Side-chain replacements in a minibinder against a Prosthecochloris UspA domain protein

The target was a UspA domain protein from Prosthecochloris.

Target sequence: MKLLCAIDFSESTIDLIKSAEKLGTHCNATLVLAHVMPPDENEIEFQPIIEAHFKPRKKYYTEPDSTEKGDSVPILHNRKYQLLQTITEWLKEKGISSEISIVHGNEVDGIIEQAAKHETDMILLGSHGHKALYQLLIGSVCEGVLRKAAIPVVIVPKGNTKKNVAPPAQD

Starting minibinder sequence: MKELIDFVKHLKKTGKPPKKISKKDAEFISGDEGPEEVEKKSKKAEKTAEKNDKEVLIYAYTVEDENGEKKMNLVAFIVPKKEN

The two are predicted to dock like this:
């Protein structure tokens, strides 16, 4: 069984990955960590918070300063790929196999394309920053995916974990 | 989480939702409901999950109505934070 995790690197990404790990354990599933790269992005706003949640504490290290403003598209792609590799390693430690997939373009179409290409059985979506469930049903990426998807869709609401911010200071 | 997985498997196999959904484990939300009722049921599921130290997962699916139009339905599943 394969689960497509549609990762947008928003603050909802942490909740999405943690729920995907639970579902993957329950289903004995492989995860596809899928991202659709938008055309005009130049940084990953939530990168430090996502890294802090998925890096092991005993392997915690200071990253080189590679988050300079105005990064080119190939550099930003590589940084997104590295962040997905960190998540893949965290999943592997939990006993979950995963694959990485990045495409460019429209988010809805890119998610549908990756779901078909990887022959996934289910799509997992985050809240995409929306607090209200009705907002997800109207004019959102979630609505667009639901209308086009030929497979089941699960939405992970914001707030499934209380730790969408940086972890507490180390001892 | 078993209830969500069983629901998904049943819907995929039959094209119809299961007849029995435990109300303590799920809140059904019709796609025809207005924004106030959708929010009310969503918040009810969230409050129930918080009260019982659980989480909410939203399963979304489409059904065809009698006119062949696709309508979206939601089920808010209340699942354990940690597997037993």

All structures described here were computed, and the binding outcomes were predicted from them, not measured.

Trial 1. I58P, made in the starting design, weakened the modelled interaction. Ile58, in the binder's second strand, had rested against target Leu133, Ile155 and Pro157 and shared a backbone hydrogen bond with Ile155. The variant could not be placed reliably on the target. Proline lacks an amide hydrogen and fits poorly in a strand, so it probably disturbed this backbone pairing. The starting sequence remained the working design.

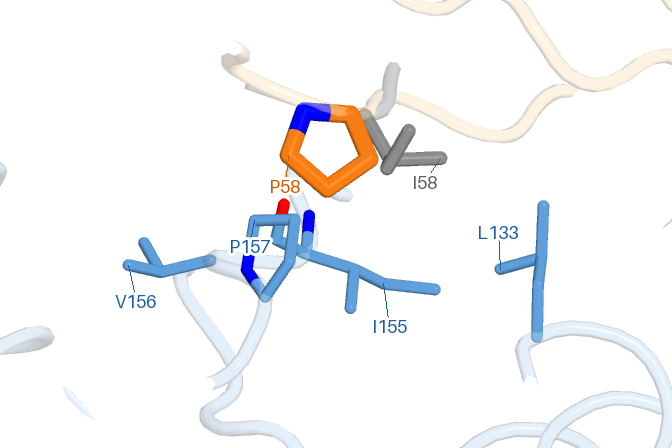
I58P laid onto the earlier design's pose, with the old side chain in gray, the new one in orange, and target Leu133, Ile155, Val156 and Pro157 in blue. Each close-up shows one of several predicted models, with close polar atoms joined by dashes; the text goes by what most predictions agree on, which may be fewer bonds.

Trial 2. With A60W, the modelled interaction became far weaker. Ala60, on the same binder strand, had touched target Leu146 while pairing its backbone with target Val153. No dependable binding arrangement emerged with tryptophan. Its large ring may have had no room where the two backbones came so close.

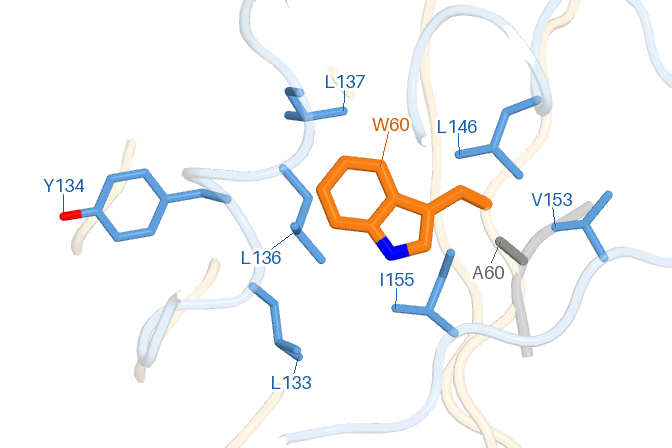
A60W among target residues including Leu137, Leu146, Val153 and Ile155.

Trial 3. I29Q gave a weaker modelled interaction. Ile29, in the binder's first strand, had only grazed target Leu133, yet the glutamine variant had no well-defined placement. So small a contact hardly explained the result; the polar replacement may instead have disrupted the binder's own hydrophobic packing.

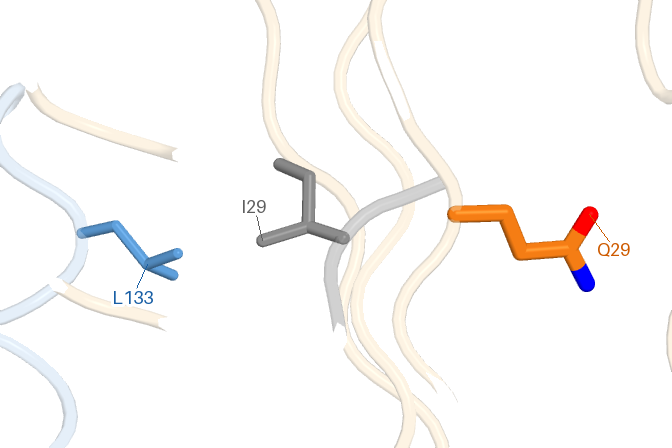
I29Q beside target Leu133.

Trial 4. The combination I5K/V56P/I58L left the modelled interaction much weaker. Ile5, in the binder's first helix, had lain against target Leu23, His26 and Cys27. Binder Val56 and Ile58 had both met target Pro157 from the second strand. The new complex was too uncertain to read. A charge on a largely nonpolar patch and a proline in the pairing strand were both plausible causes, but none of the three replacements was tested alone.

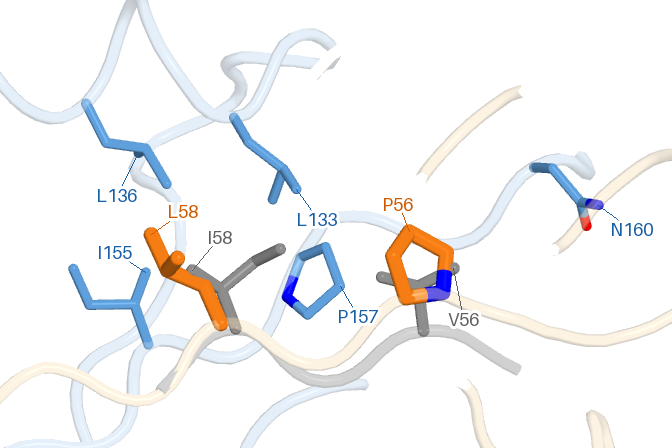
I58L and V56P with target Leu133, Leu136, Ile155, Pro157 and Asn160.

Trial 5. The modelled interaction weakened with L4V/V38F/I58G. Binder Leu4 had brushed target Leu23 and Val154, and Val38, in the binder's second helix, had sat against target Leu133 and Tyr134. The variant had no trustworthy pose. Glycine at binder position 58 removed a hydrophobic side chain and could have loosened the strand, although its effect could not be separated from the two helix changes.

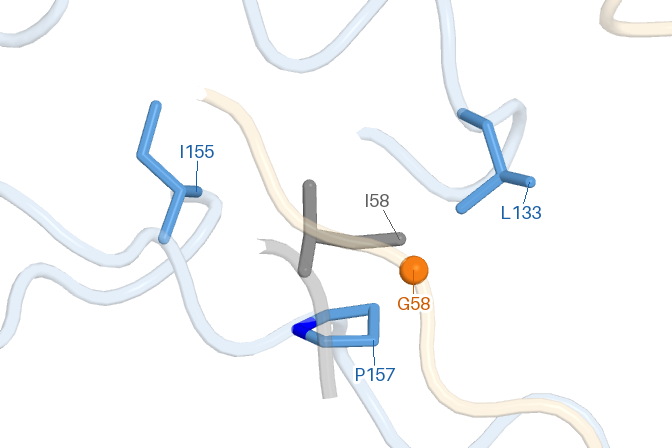
I58G near target Leu133, Ile155 and Pro157.

Trial 6. K2G left the modelled interaction about as strong as before. Lys2, at the start of the binder's first helix, had made marginal contact with target His26, and glycine made no consistent contact. The binder shifted, bringing its Glu39 against target Tyr134. It also lost the salt bridge from its Glu55 to target Lys22 and the packing of its Val8 and Ile58 on target Pro152 and Pro157, respectively. The replacement was not kept.

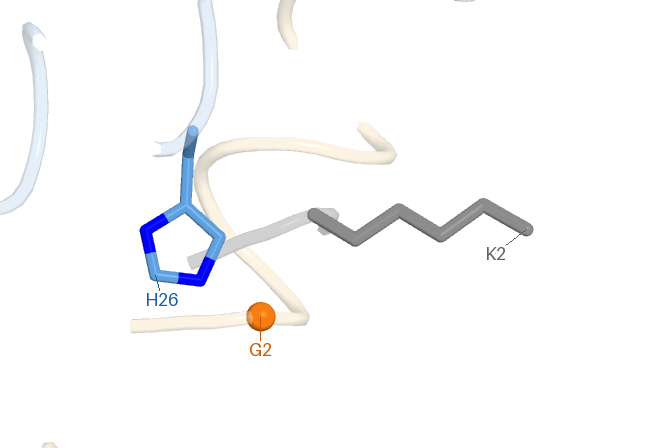
K2G next to target His26.

Trial 7. After I58F, the strength of the modelled interaction was essentially unchanged. Phenylalanine retained the contacts with target Leu133 and Pro157 and the backbone hydrogen bond to target Ile155, though it no longer packed against that residue. Set beside the proline result, this suggested that preserving the strand pairing mattered more than the exact shape of the hydrophobic side chain. The working design kept Ile58.

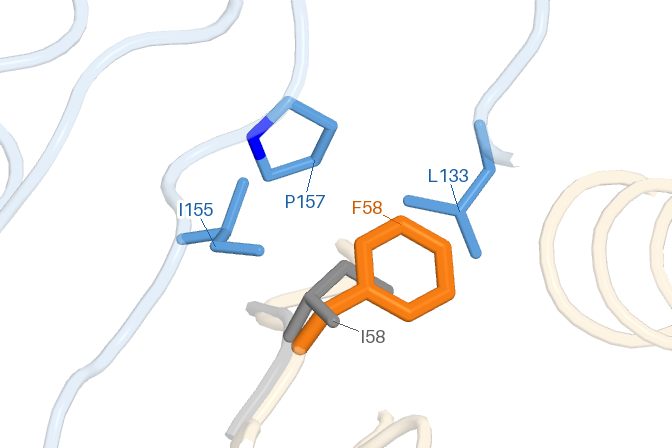
I58F with target Leu133, Ile155 and Pro157.

Trial 8. E33D made no appreciable difference to the modelled interaction. Neither glutamate nor aspartate at this binder loop position had a lasting contact with the target. Shortening a side chain away from the interface while keeping its charge would be expected to do little, and Glu33 stayed.

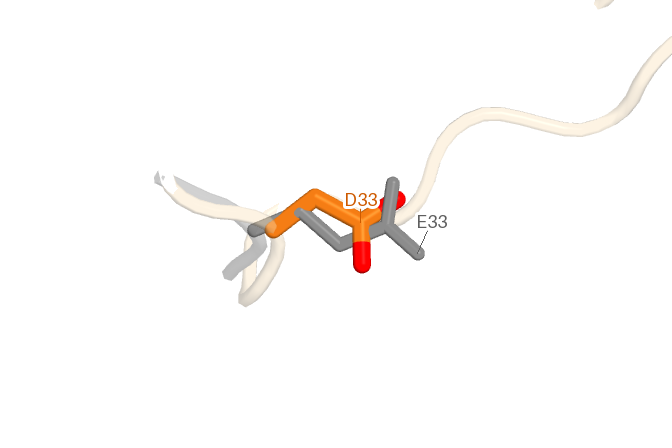
E33D, with no target residue near enough to be drawn.

Trial 9. V8L/P35L/K81Y produced a weaker modelled interaction. In the working design, Val8 had contacted target Met122 and Pro152, Pro35 had leaned on target Tyr134, and loop residue Lys81 had made a backbone hydrogen bond to target Lys22. The variant's position on the target was uncertain. With three separate parts of the interface altered together, the loss could not be assigned to any one.

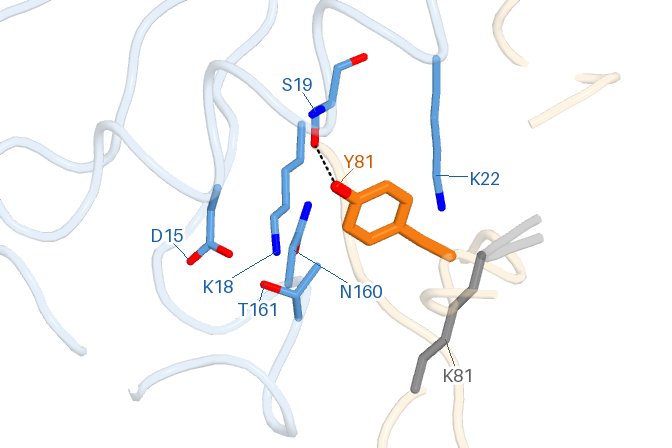
K81Y near target residues including Asp15, Lys18, Ser19 and Lys22.

Trial 10. With K2S, the modelled interaction grew weaker. Binder Lys2 had offered only its glancing contact with target His26, but the serine variant yielded no reliable complex. Since glycine had been tolerated here, losing the lysine was an insufficient reason, and the contacts did not explain the outcome.

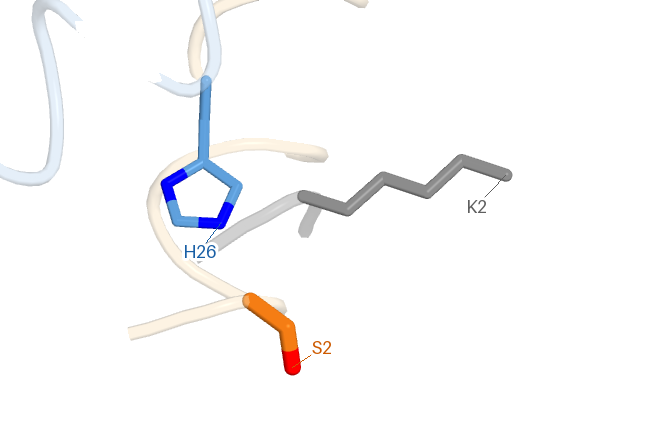
K2S beside target His26.

Trial 11. S42G/Y59L/M72K made the modelled interaction far stronger. In the binder's third strand, Met72 had contacted target Leu146, whereas Lys72 lay against target Arg147. The other replacements lightened their contacts: binder Gly42 only skimmed target Leu133, where serine had packed, and binder Leu59 grazed target Pro152, Val153 and Val154, where tyrosine had rested on Pro152. Elsewhere, binder Lys9 reached target Met1, and binder Ile58 stopped packing against target Ile155. Lysine may have suited the edge of the hydrophobic patch, or the smaller residues may have eased the fit, but no variant isolated these effects. All three replacements were carried into the working design.

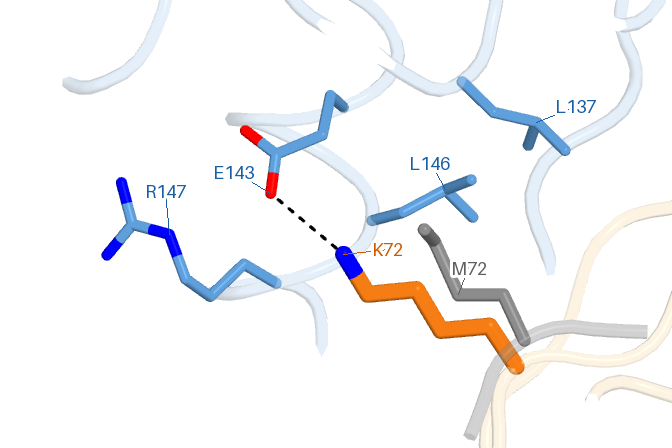
M72K with target Leu137, Glu143, Leu146 and Arg147.

Trial 12. The modelled interaction became stronger with G42L. Where glycine in the binder's second helix had scarcely reached target Leu133, leucine packed against both Leu133 and Tyr134. It probably helped by covering this hydrophobic surface, and it also favors a helix more than glycine does. Binder Val56 gained contact with target Leu133, and binder Lys82 with target Lys18 and Ser19. The gain came even though binder Glu55 lost its salt bridge to target Lys22 and its contact with target Asn160, and binder Ala60 parted from target Leu146. Leu42 joined the working design.

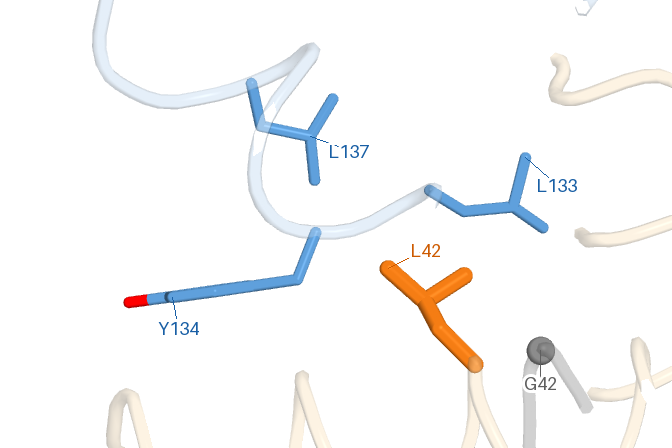
G42L alongside target Leu133, Tyr134 and Leu137.

Trial 13. V8W held the modelled interaction at about the same strength. Val8, in the binder's first helix, had touched target Met122, while tryptophan spread over target Met1, Asp121, Met122 and Pro152. Further contacts appeared, including a hydrogen bond from binder Glu46 to the backbone of target Leu133, but binder Met1 lost touch with target Lys22. The broader coverage brought no clear predicted benefit, and Val8 was retained.

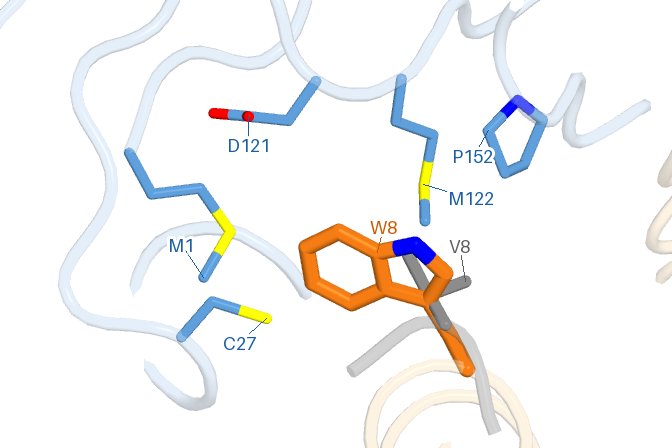
V8W among target Met1, Cys27, Asp121, Met122 and Pro152.

Trial 14. A far weaker modelled interaction followed I58W/L59V/K82Y. Binder Trp58 kept the contact with target Leu133 and the backbone bond to target Ile155, and also reached target Pro157. Binder Val59 touched the target as lightly as leucine had. In the binder's terminal loop, Lys82 had lain along target Asp15, Lys18 and Ser19, whereas Tyr82 met target Lys18 and Trp90. The binder moved, and despite some new contacts, its Leu4 left target Val154 and its Glu39 and Leu42 left target Tyr134. Extra bulk in the strand or the loss of a positive charge near target Asp15 could have contributed, but the trial did not distinguish them.

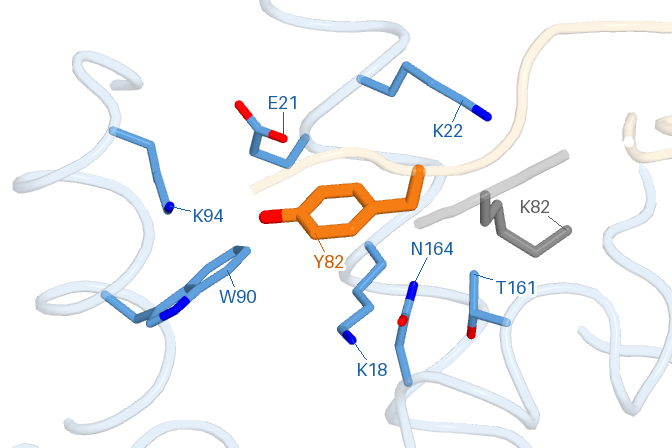
K82Y with target residues including Lys18, Glu21, Lys22 and Trp90.

Trial 15. E83K neither strengthened nor weakened the modelled interaction noticeably. Binder Glu83 had made faint contact with target Lys18 and Lys22, and lysine brushed only Lys18. Tolerance of a charge reversal beside these lysines suggested that this loop position contributed little. The working design was left as it was.

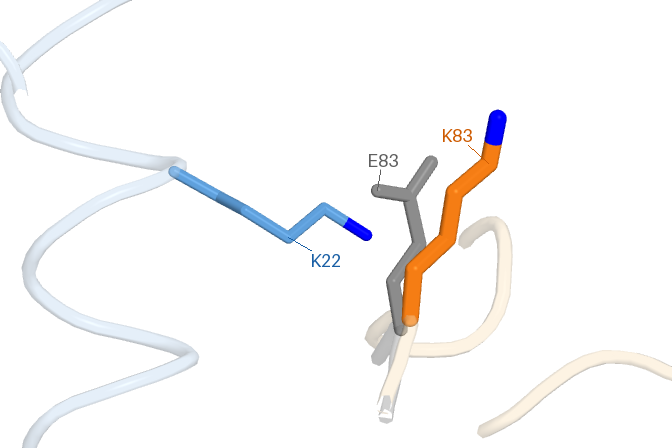
E83K near target Lys22.

Trial 16. With M1K/L42F/N84E, the modelled interaction weakened sharply. Binder Lys1 kept methionine's contacts with target Lys22 and Leu23 but lost His26. Binder Phe42 added target Leu137 to Leu133 and Tyr134, and binder position 84 traded a slight touch on target Lys18 for one on target His26. Binder Ala60 regained target Leu146, while binder Lys82 came away from target Lys18 and Ser19. The losses at the binder's two ends may have mattered, although a poor fit of phenylalanine could not be excluded. None of the replacements was kept.

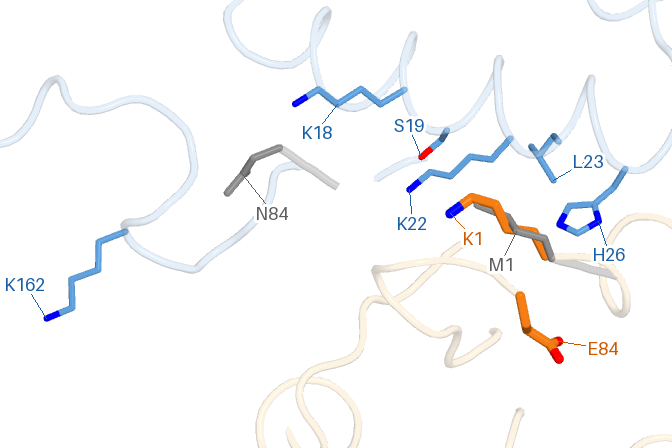
M1K and N84E with target residues including Lys18, Lys22, Leu23 and His26.

Trial 17. K12R gave a modelled interaction of much the same strength. Lys12, in the binder's first helix, had packed against target Asp121 and formed a salt bridge with it. Arginine preserved both and added a hydrogen bond to that residue's backbone. Either positive side chain appeared to satisfy the aspartate, and Lys12 remained.

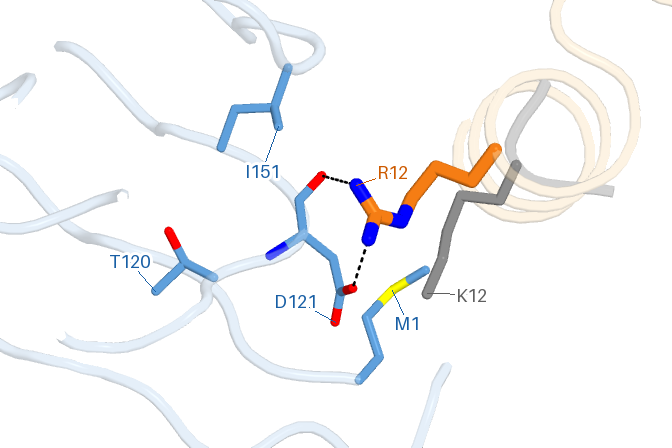
K12R beside target Met1, Thr120, Asp121 and Ile151.

The best design overall was the working design from trial 12. It carried S42L/Y59L/M72K relative to the start, and its modelled interaction was far stronger, with a confidently predicted interface.

Final sequence: MKELIDFVKHLKKTGKPPKKISKKDAEFISGDEGPEEVEKKLKKAEKTAEKNDKEVLILAYTVEDENGEKKKNLVAFIVPKKEN

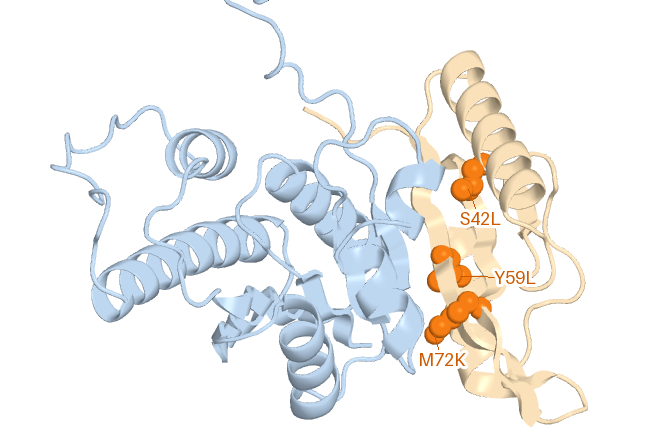
The whole final complex, with the target in pale blue, the binder in pale orange, and the side chains that differ from the start as orange spheres.

Against this target, the predictions favored a binder strand whose backbone paired with target Ile155 and Val153 through positions 58 and 60. Position 58 accepted isoleucine or phenylalanine, while small alanine did far better than tryptophan at 60. Nonpolar binder Val56 and Leu57 extended this surface onto target Leu133 and Val156. The binder's second helix covered target Leu133 and Tyr134 with Val38, Glu39, Leu42 and Glu46, and leucine in place of glycine at 42 was the only single replacement to improve predicted binding.

Around that center, the favored design used hydrophobic Met1, Leu4, Ile5 and Val8 to cover the surface around target Leu23, Met122 and Val154. It had a positive side chain at position 12 for target Asp121, and its Lys82 lay near target Asp15. In the final model, binder Lys72 rested on target Leu146 and hydrogen-bonded to the backbones of target Leu146 and Ala149, though it and binder Leu59 were supported only as part of a combination.

The predictions argued against proline in the pairing strand, great bulk at binder position 60, and polar glutamine in place of binder Ile29. Added contacts alone, as with tryptophan at binder position 8 or arginine at 12, were not enough to make the modelled interaction stronger.